The starting design was a 90-residue helical minibinder, modelled with its second and third helices against the catalytic subunit of molybdopterin synthase from Acetobacteraceae. All structures and outcomes described here are computational predictions, not laboratory measurements.

Target: MLKITVQYEDFDLNHEQAELLERCQHVGAVTAFTGLVRQDRDDRRTVKSLILQHYPGMTENHMRMAAEQAVKQFSLLGCTLIHRVGELGSGDQIVLVLTVSSHRKASLSATEFLIDWLKTEVPIWKKQVFTDGSEQWVEARKSDHAITQNWKDSLF

Starting binder: NEEKKKEKLLEKIRKMRKKQVKYAEKKAEKLGDKKVEKYAKIFKDLFKKLESVDSKNLYLIAKILKFMEMAYDFFKDEVKKAEKKKKKKQ

Modelled complex:
């Protein structure tokens, strides 16, 4: 059971979890991850907002491919992926990853896989807007790619 | 040195991808199909990022190229569908 959505609107974790659980049988574990817009103070600039862009059709397809891979590799009973786009303020929800399985290890591992995979394998661009008015595109990091490569090595 | 070698490789990749952009634009114009045009535009927009990216940022380059490949696969798929539609109308 898969729900894959890219949307501007906020989402409600409790509603989404109830909806997913209602459609799955023999559930023994649920794992939820919610990504939030952080205030970043390491460089003395405070994040005001995060602007997210996607490619309609293409982004959703690659999110679905990731979820299908997770279902296959970890034997999930269900998975919900919701990614927001547009301008989000500090503390706003960005992404929801819900996984359900019969046992906890499957759900936990699949959620970690999906969180990591979304960073490098799903076409979404992020731009930080700071309170001083400056802007910065979020650049891919060496660690992001290394984590994804570890998943590729272990699953493929 | 290693930095000049990376710049030379990136420029070679840019030349190859530019040919694909030109092909995609010509094909989209010829077919007049909205979905073909959409993915050709996405591919071109990604190519603009490839043109401006610093040759030192290998991971960003890899991400751009990966997304370009995704967009080009969608473009090719839509070309096939659009060409099928033209055949049936003839």
């Amino acid at each position: 059971m898969l729900k894959i959505t890219v949307q501007y609107e906020d989402f409600d974790l409790n509603h989404e979890q109830a909806e997913l659980l209602e459609r799955c049988q023999h559930v023994g574990a649920v794992t939820a991850f919610t990504g939030l817009v952080r205030q970043d103070r390491d460089d003395r600039r405070t994040v005001k907002s995060l602007i997210l862009q996607h490619y309609p059709g293409m982004t959703e397809n690659h999110m679905r491919m990731a979820a299908e891979q997770a279902v296959k590799q970890f034997s999930l009973l269900g998975c919900t992926l919701i990614h927001r786009v547009g301008e989000l303020g500090s503390g706003d929800q960005i992404v929801l990853v819900l996984t359900v399985s019969s046992h906890r290890k499957a759900s936990l591992s699949a959620t970690e896989f999906l969180i990591d995979w979304l960073k490098t394998e799903v076409p979404i661009w992020k731009k930080q807007v700071f309170t001083d008015g400056s802007e910065q595109w979020v650049e891919a990091r060496k660690s992001d790619h290394a984590i994804t490569q570890n998943w590729k090595d272990s699953l493929f | 040195n290693e930095e000049k070698k990376k710049e030379k490789l990136l420029e070679k990749i840019r030349k190859m991808r530019k040919k694909q952009v030109k092909y995609a634009e010509k094909k989209a114009e010829k077919l007049g199909d909205k979905k073909v045009e959409k993915y050709a535009k996405i591919f071109k927009d990604l190519f603009k990022k490839l043109e401006s990216v610093d040759s030192k940022n290998l991971y960003l380059i890899a991400k751009i190229l990966k997304f370009m490949e995704m967009a080009y696969d969608f473009f090719k798929d839509e070309v096939k569908k659009a060409e099928k539609k033209k055949k049936k109308k003839q």

Binder helix 2 lay along target Y55, P56, M58 and W125. Helix 3 ran from target K142 and H145, past W125 and the E121–P123 loop, to M58 and H62. Each variant below mutated the running best, initially this design, and was compared with it.

Variant 1, N57Q + F74Y, changed a loop asparagine hydrogen-bonded to target E139 and a helix 3 phenylalanine resting on target M58, N61 and H62. Predicted affinity was essentially unchanged, and the starting design was retained. Binder Q57 kept the bond, while Y74 added one to target H62 without evident benefit.

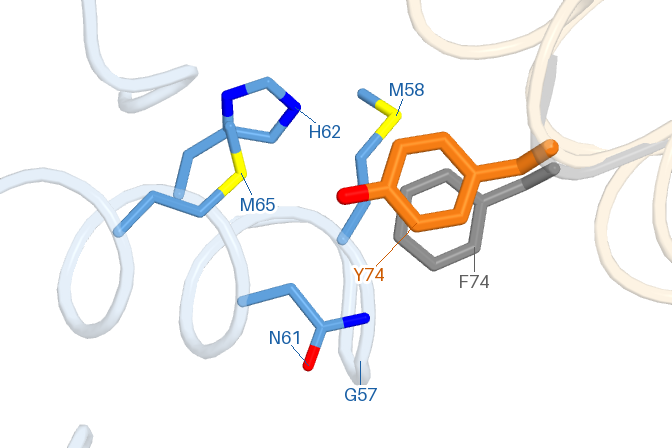
F74Y beside target M58, N61 and H62, with the old side chain gray, the new one orange and target residues blue. Here and below, any dashes link polar atoms that lie close in one sampled model; the description keeps to bonds found in a majority of the models.

Variant 2, L9I + N57Q + F74Y, added a mutation in helix 1, away from the interface. It too performed on a par with the starting design in silico and was set aside. Binder Y74 now hydrogen-bonded to target N61 and H62 while Q57 only grazed E139, suggesting that these polar contacts mattered little.

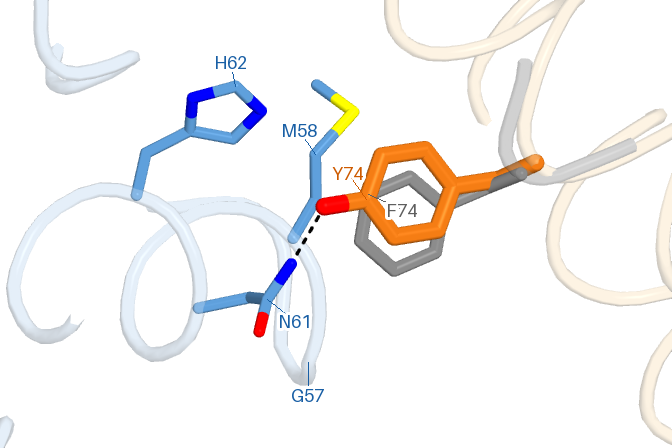
F74Y with target G57, M58, N61 and H62.

In variant 3, L46F + Y59R + L60Q, both replaced leucines had touched target W125, the first also Y55, and the tyrosine had met K142 and H145. The calculation strongly disfavored it. No reliable binding pose emerged, so contacts cannot explain the loss, although arginine may be unwelcome beside the positive target K142.

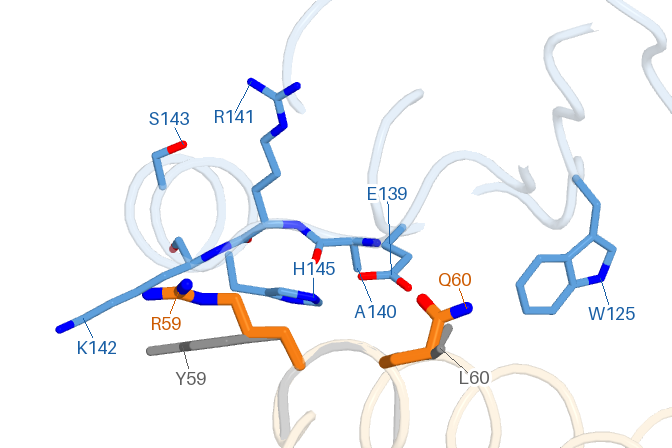
Y59R and L60Q, overlaid on the earlier pose, near target W125, E139, K142 and H145.

Variant 4, L46V + I64V + K66M, shortened two side chains touching target W125 and replaced a lysine salt-bridged to target E121. Predicted affinity was far lower, and the binder could not be placed with confidence. Thinner hydrophobic packing and the missing charge are both plausible causes.

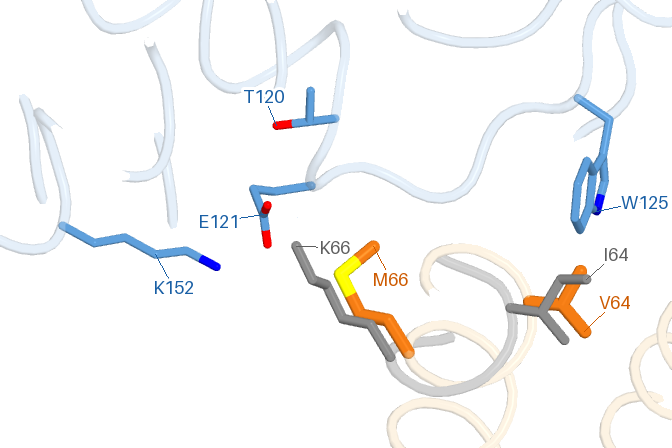
K66M and I64V with target T120, E121, W125 and K152.

Variant 5, K49L + F67W + F74L, altered a lysine lying on target W125, the central phenylalanine over target V122, P123 and W125, and the phenylalanine beside target M58. It underperformed badly in silico, with no dependable pose. Tryptophan may have been too large for the central site, but its effect was not isolated.

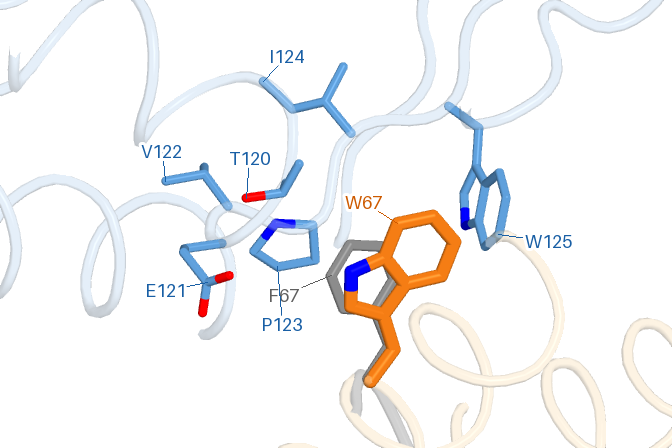
F67W, superimposed on the earlier pose, with target residues T120 through W125.

Variant 6 was E11K + N57D + Y59L + M70S. The glutamate had no steady target contact; the asparagine bonded to target E139, the tyrosine touched K142 and H145, and the methionine covered H62 and P123. The calculation favored this variant, which became the running best. Binder D57 let go of target E139, L59 kept the tyrosine's partners, and S70 hydrogen-bonded to target H62. Binder F67 also reached target M58 and H62, perhaps using room freed by the small serine, although L46 and I64 left target W125.

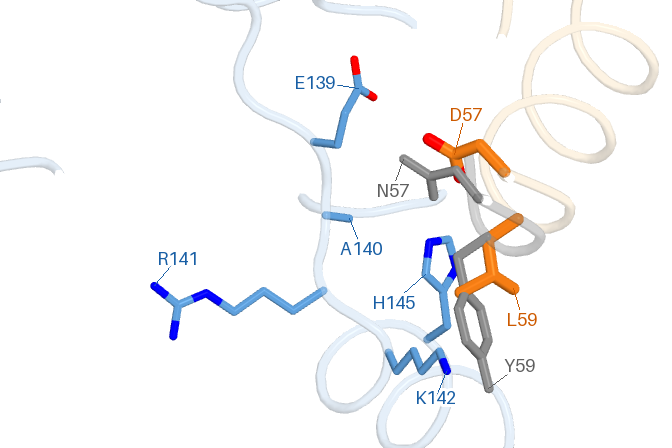
Y59L and N57D near target E139, K142 and H145.

Variant 7, K38N + K63R, replaced a helix 2 lysine bonded to the backbone of target P56 and a helix 3 lysine lying on target W125. Predicted affinity was much higher, and both mutations were carried forward. Binder N38 preserved the backbone bond, and Y39 and I42 settled against target M58. Binder R63 hydrogen-bonded to the backbone of target K119, T120 and V122. Its guanidinium group can engage several carbonyls at once, a likely source of the gain, though the mutations were not tested separately.

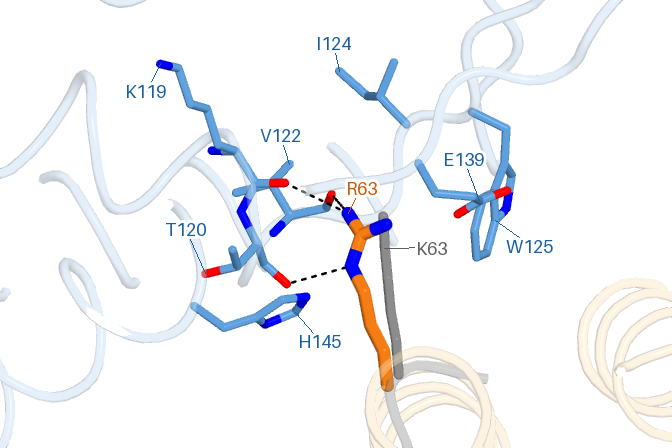
K63R with target K119, T120, V122 and W125.

Variant 8, L60R + R63F + K66G + F74M, removed that arginine, the lysine paired with target E121, the leucine on target W125 and E139, and the phenylalanine on target M58 and N61. It was expected to be a weaker binder. Binder R60 formed a salt bridge with target E139, and F63 lay against target T120, W125 and H145. These apparently did not make up for the lost backbone bonds and E121 pairing.

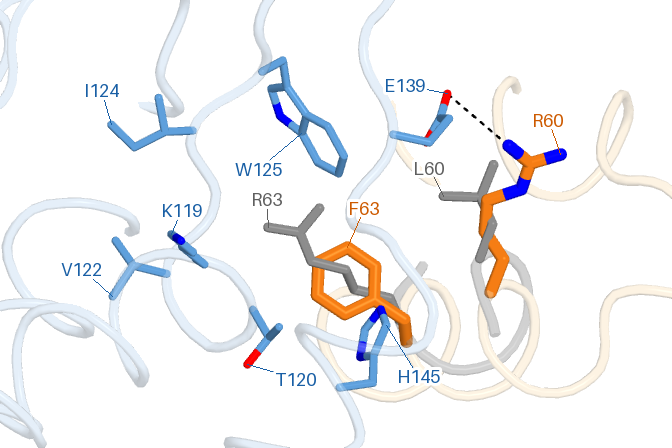
R63F and L60R among target T120, W125, E139 and H145.

Variant 9, N38R + K49R + L60E + S70M, changed the residues bonded to target P56 and H62, along with two touching target W125. It was predicted to destabilize the complex severely. Binder R49 gained a hydrogen bond to target Y55, but R38 and E60 made only glancing contact, and M70 traded the H62 bond for packing. Placing glutamate near target E139 may have added repulsion.

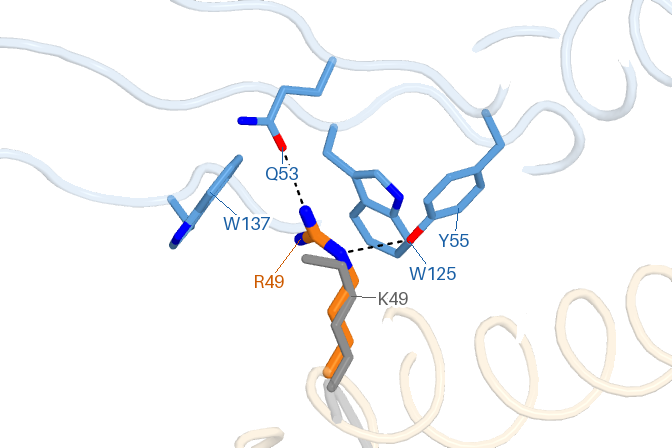
K49R with target Q53, Y55, W125 and W137.

Variant 10, L60I + K66Q, made milder substitutions at the leucine on target W125 and E139 and the lysine paired with target E121. Predicted affinity fell sharply. Binder I60 lost target W125, and Q66 offered E121 only a neutral hydrogen bond, suggesting that leucine's shape, lysine's charge or both were important.

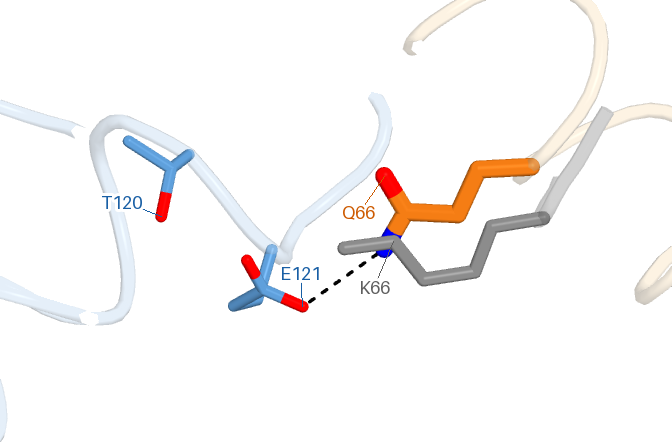
K66Q beside target T120 and E121.

Variant 11, N38L + L60N + K66H + F67W, changed the same pair, the asparagine bonded to target P56, and the central phenylalanine. The calculation heavily disfavored it. Binder W67 kept the phenylalanine's partners, but the other new side chains scarcely reached the target. Binder R63 also lost its bonds to target T120 and V122, so the damage was probably distributed.

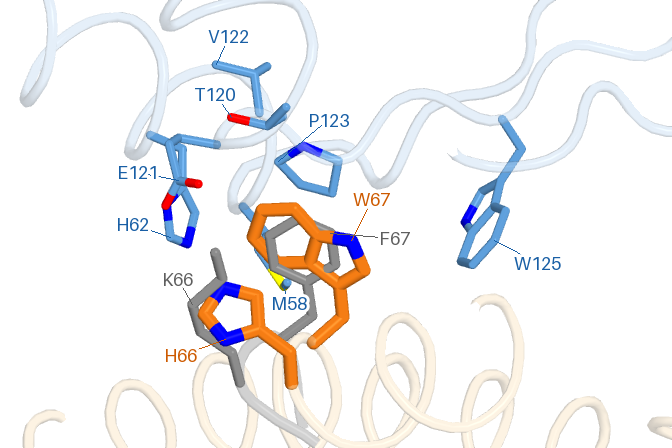
F67W and K66H with target M58, H62, E121, P123 and W125.

Variant 12, N1S + K44L + F74L, altered two residues without steady target contacts and the phenylalanine on target M58 and N61. It outperformed the running best in silico and replaced it. Binder L74 touched only target M58, and Y39 gained target G57, small changes that do not clearly explain the improvement. F74L had also appeared in variant 5, whose loss therefore probably involved its other mutations.

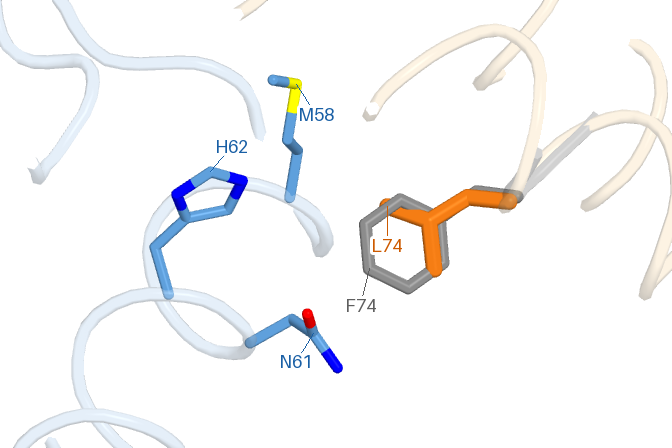
F74L beside target M58, N61 and H62.

Variant 13, Y39L + S70I, replaced the helix 2 tyrosine on target G57 and M58 and the serine bonded to target H62. A much weaker binder was expected. Binder L39 fell out of contact, and I70 pressed on target M58 and H62 without a hydrogen bond. Binder L59 lost target K142 and H145, hinting that helix 3 had shifted.

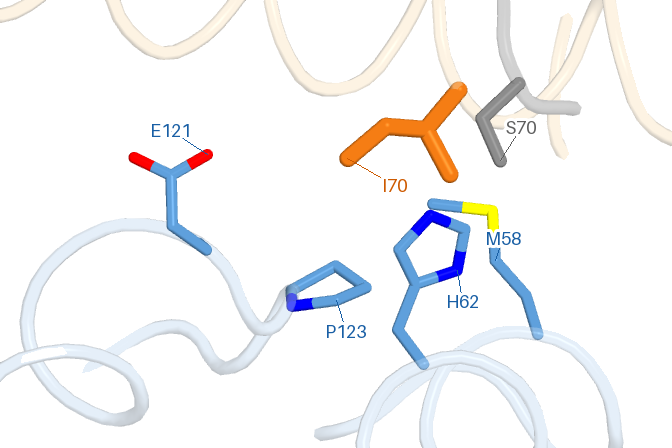
S70I with target M58, H62, E121 and P123.

In variant 14, D45W + R63P + L74Y, the aspartate had hydrogen-bonded to target Y55, the arginine had held the target backbone, and the leucine had touched target M58. It fared far worse in silico and yielded no credible pose. Proline cannot supply arginine's hydrogen bonds and tends to break helices, making it the likeliest cause.

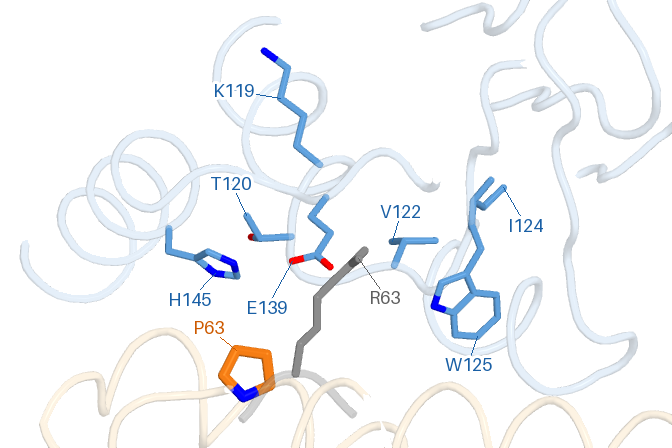
R63P near target K119, T120, V122 and W125.

Variant 15, L59Y + S70M, restored the starting residues in place of the leucine on target K142 and H145 and the serine bonded to target H62. Predicted affinity was lower. Binder Y59 touched target E139 instead, M70 spread over target H62, E121 and P123, and R63 moved from target K119 and T120 toward I124 and W125. As in variants 9 and 13, a larger residue at binder position 70 accompanied rearranged arginine contacts, suggesting that bulk there disturbs the fit.

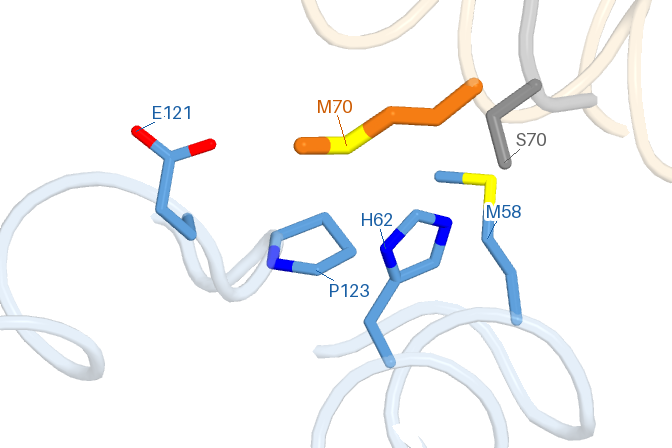
S70M with target M58, H62, E121 and P123.

Variant 16, D45E + L59K + R63K + K66R, changed the residues engaging target Y55, K142 and H145, the K119–V122 backbone, and E121, respectively. It was predicted to destabilize the complex markedly. Binder R66 kept the salt bridge, but E45 and K59 only brushed the target, and K63 returned to target W125 without backbone bonds. Positive charge alone thus seemed insufficient at binder position 63.

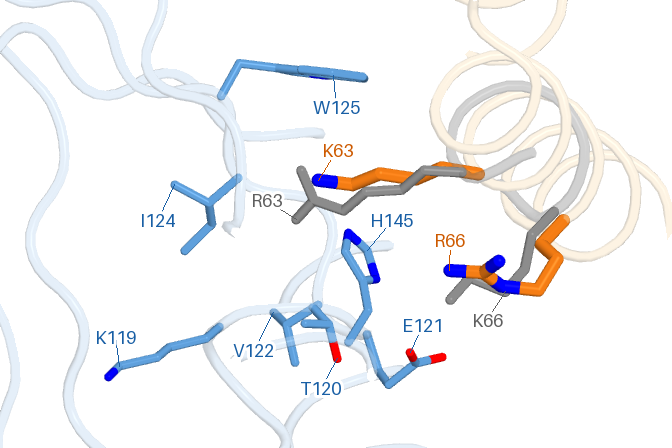
R63K and K66R near target K119, T120, E121, V122 and W125.

The best design overall was variant 12, carrying N1S + E11K + K38N + K44L + N57D + Y59L + K63R + M70S + F74L. It had a confidently modelled interface and far higher predicted affinity than the starting design.

Final binder: SEEKKKEKLLKKIRKMRKKQVKYAEKKAEKLGDKKVENYAKIFLDLFKKLESVDSKDLLLIARILKFMESAYDLFKDEVKKAEKKKKKKQ

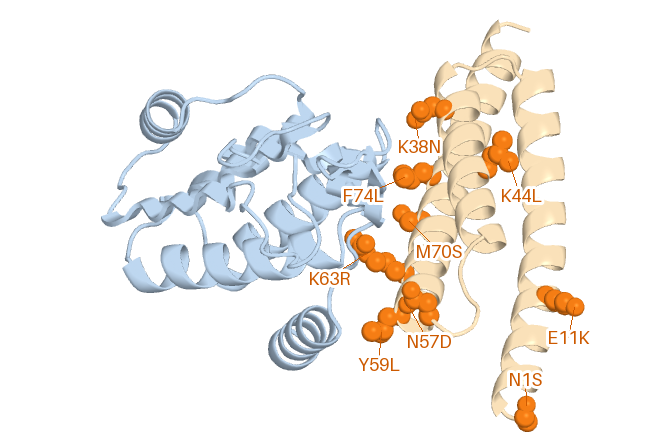
The final complex, with the target pale blue, the binder pale orange and side chains differing from the start as orange spheres.

Against this target, the predictions favor a hydrophobic center with well-placed polar anchors. On binder helix 3, they favor arginine at 63 for the backbone of target K119, T120 and V122, phenylalanine at 67 between target M58 and W125, and lysine at 66 opposite target E121. Leucine suits binder position 60 against target W125, 59 against K142 and H145, and 74 against M58, while a small hydrogen-bonding serine suits 70 beside target H62. On helix 2, binder N38, Y39, I42, D45 and L46 cover target Y55 through M58, and K49 rests on target W125.

The calculations disfavored variants with bulky hydrophobic residues at binder position 70, tryptophan at 67, or any tested replacement of L60, R63 or K66. Because the mutations came in groups, these preferences remain inferences. New hydrogen bonds or salt bridges brought no predicted gain when the central contacts were sacrificed.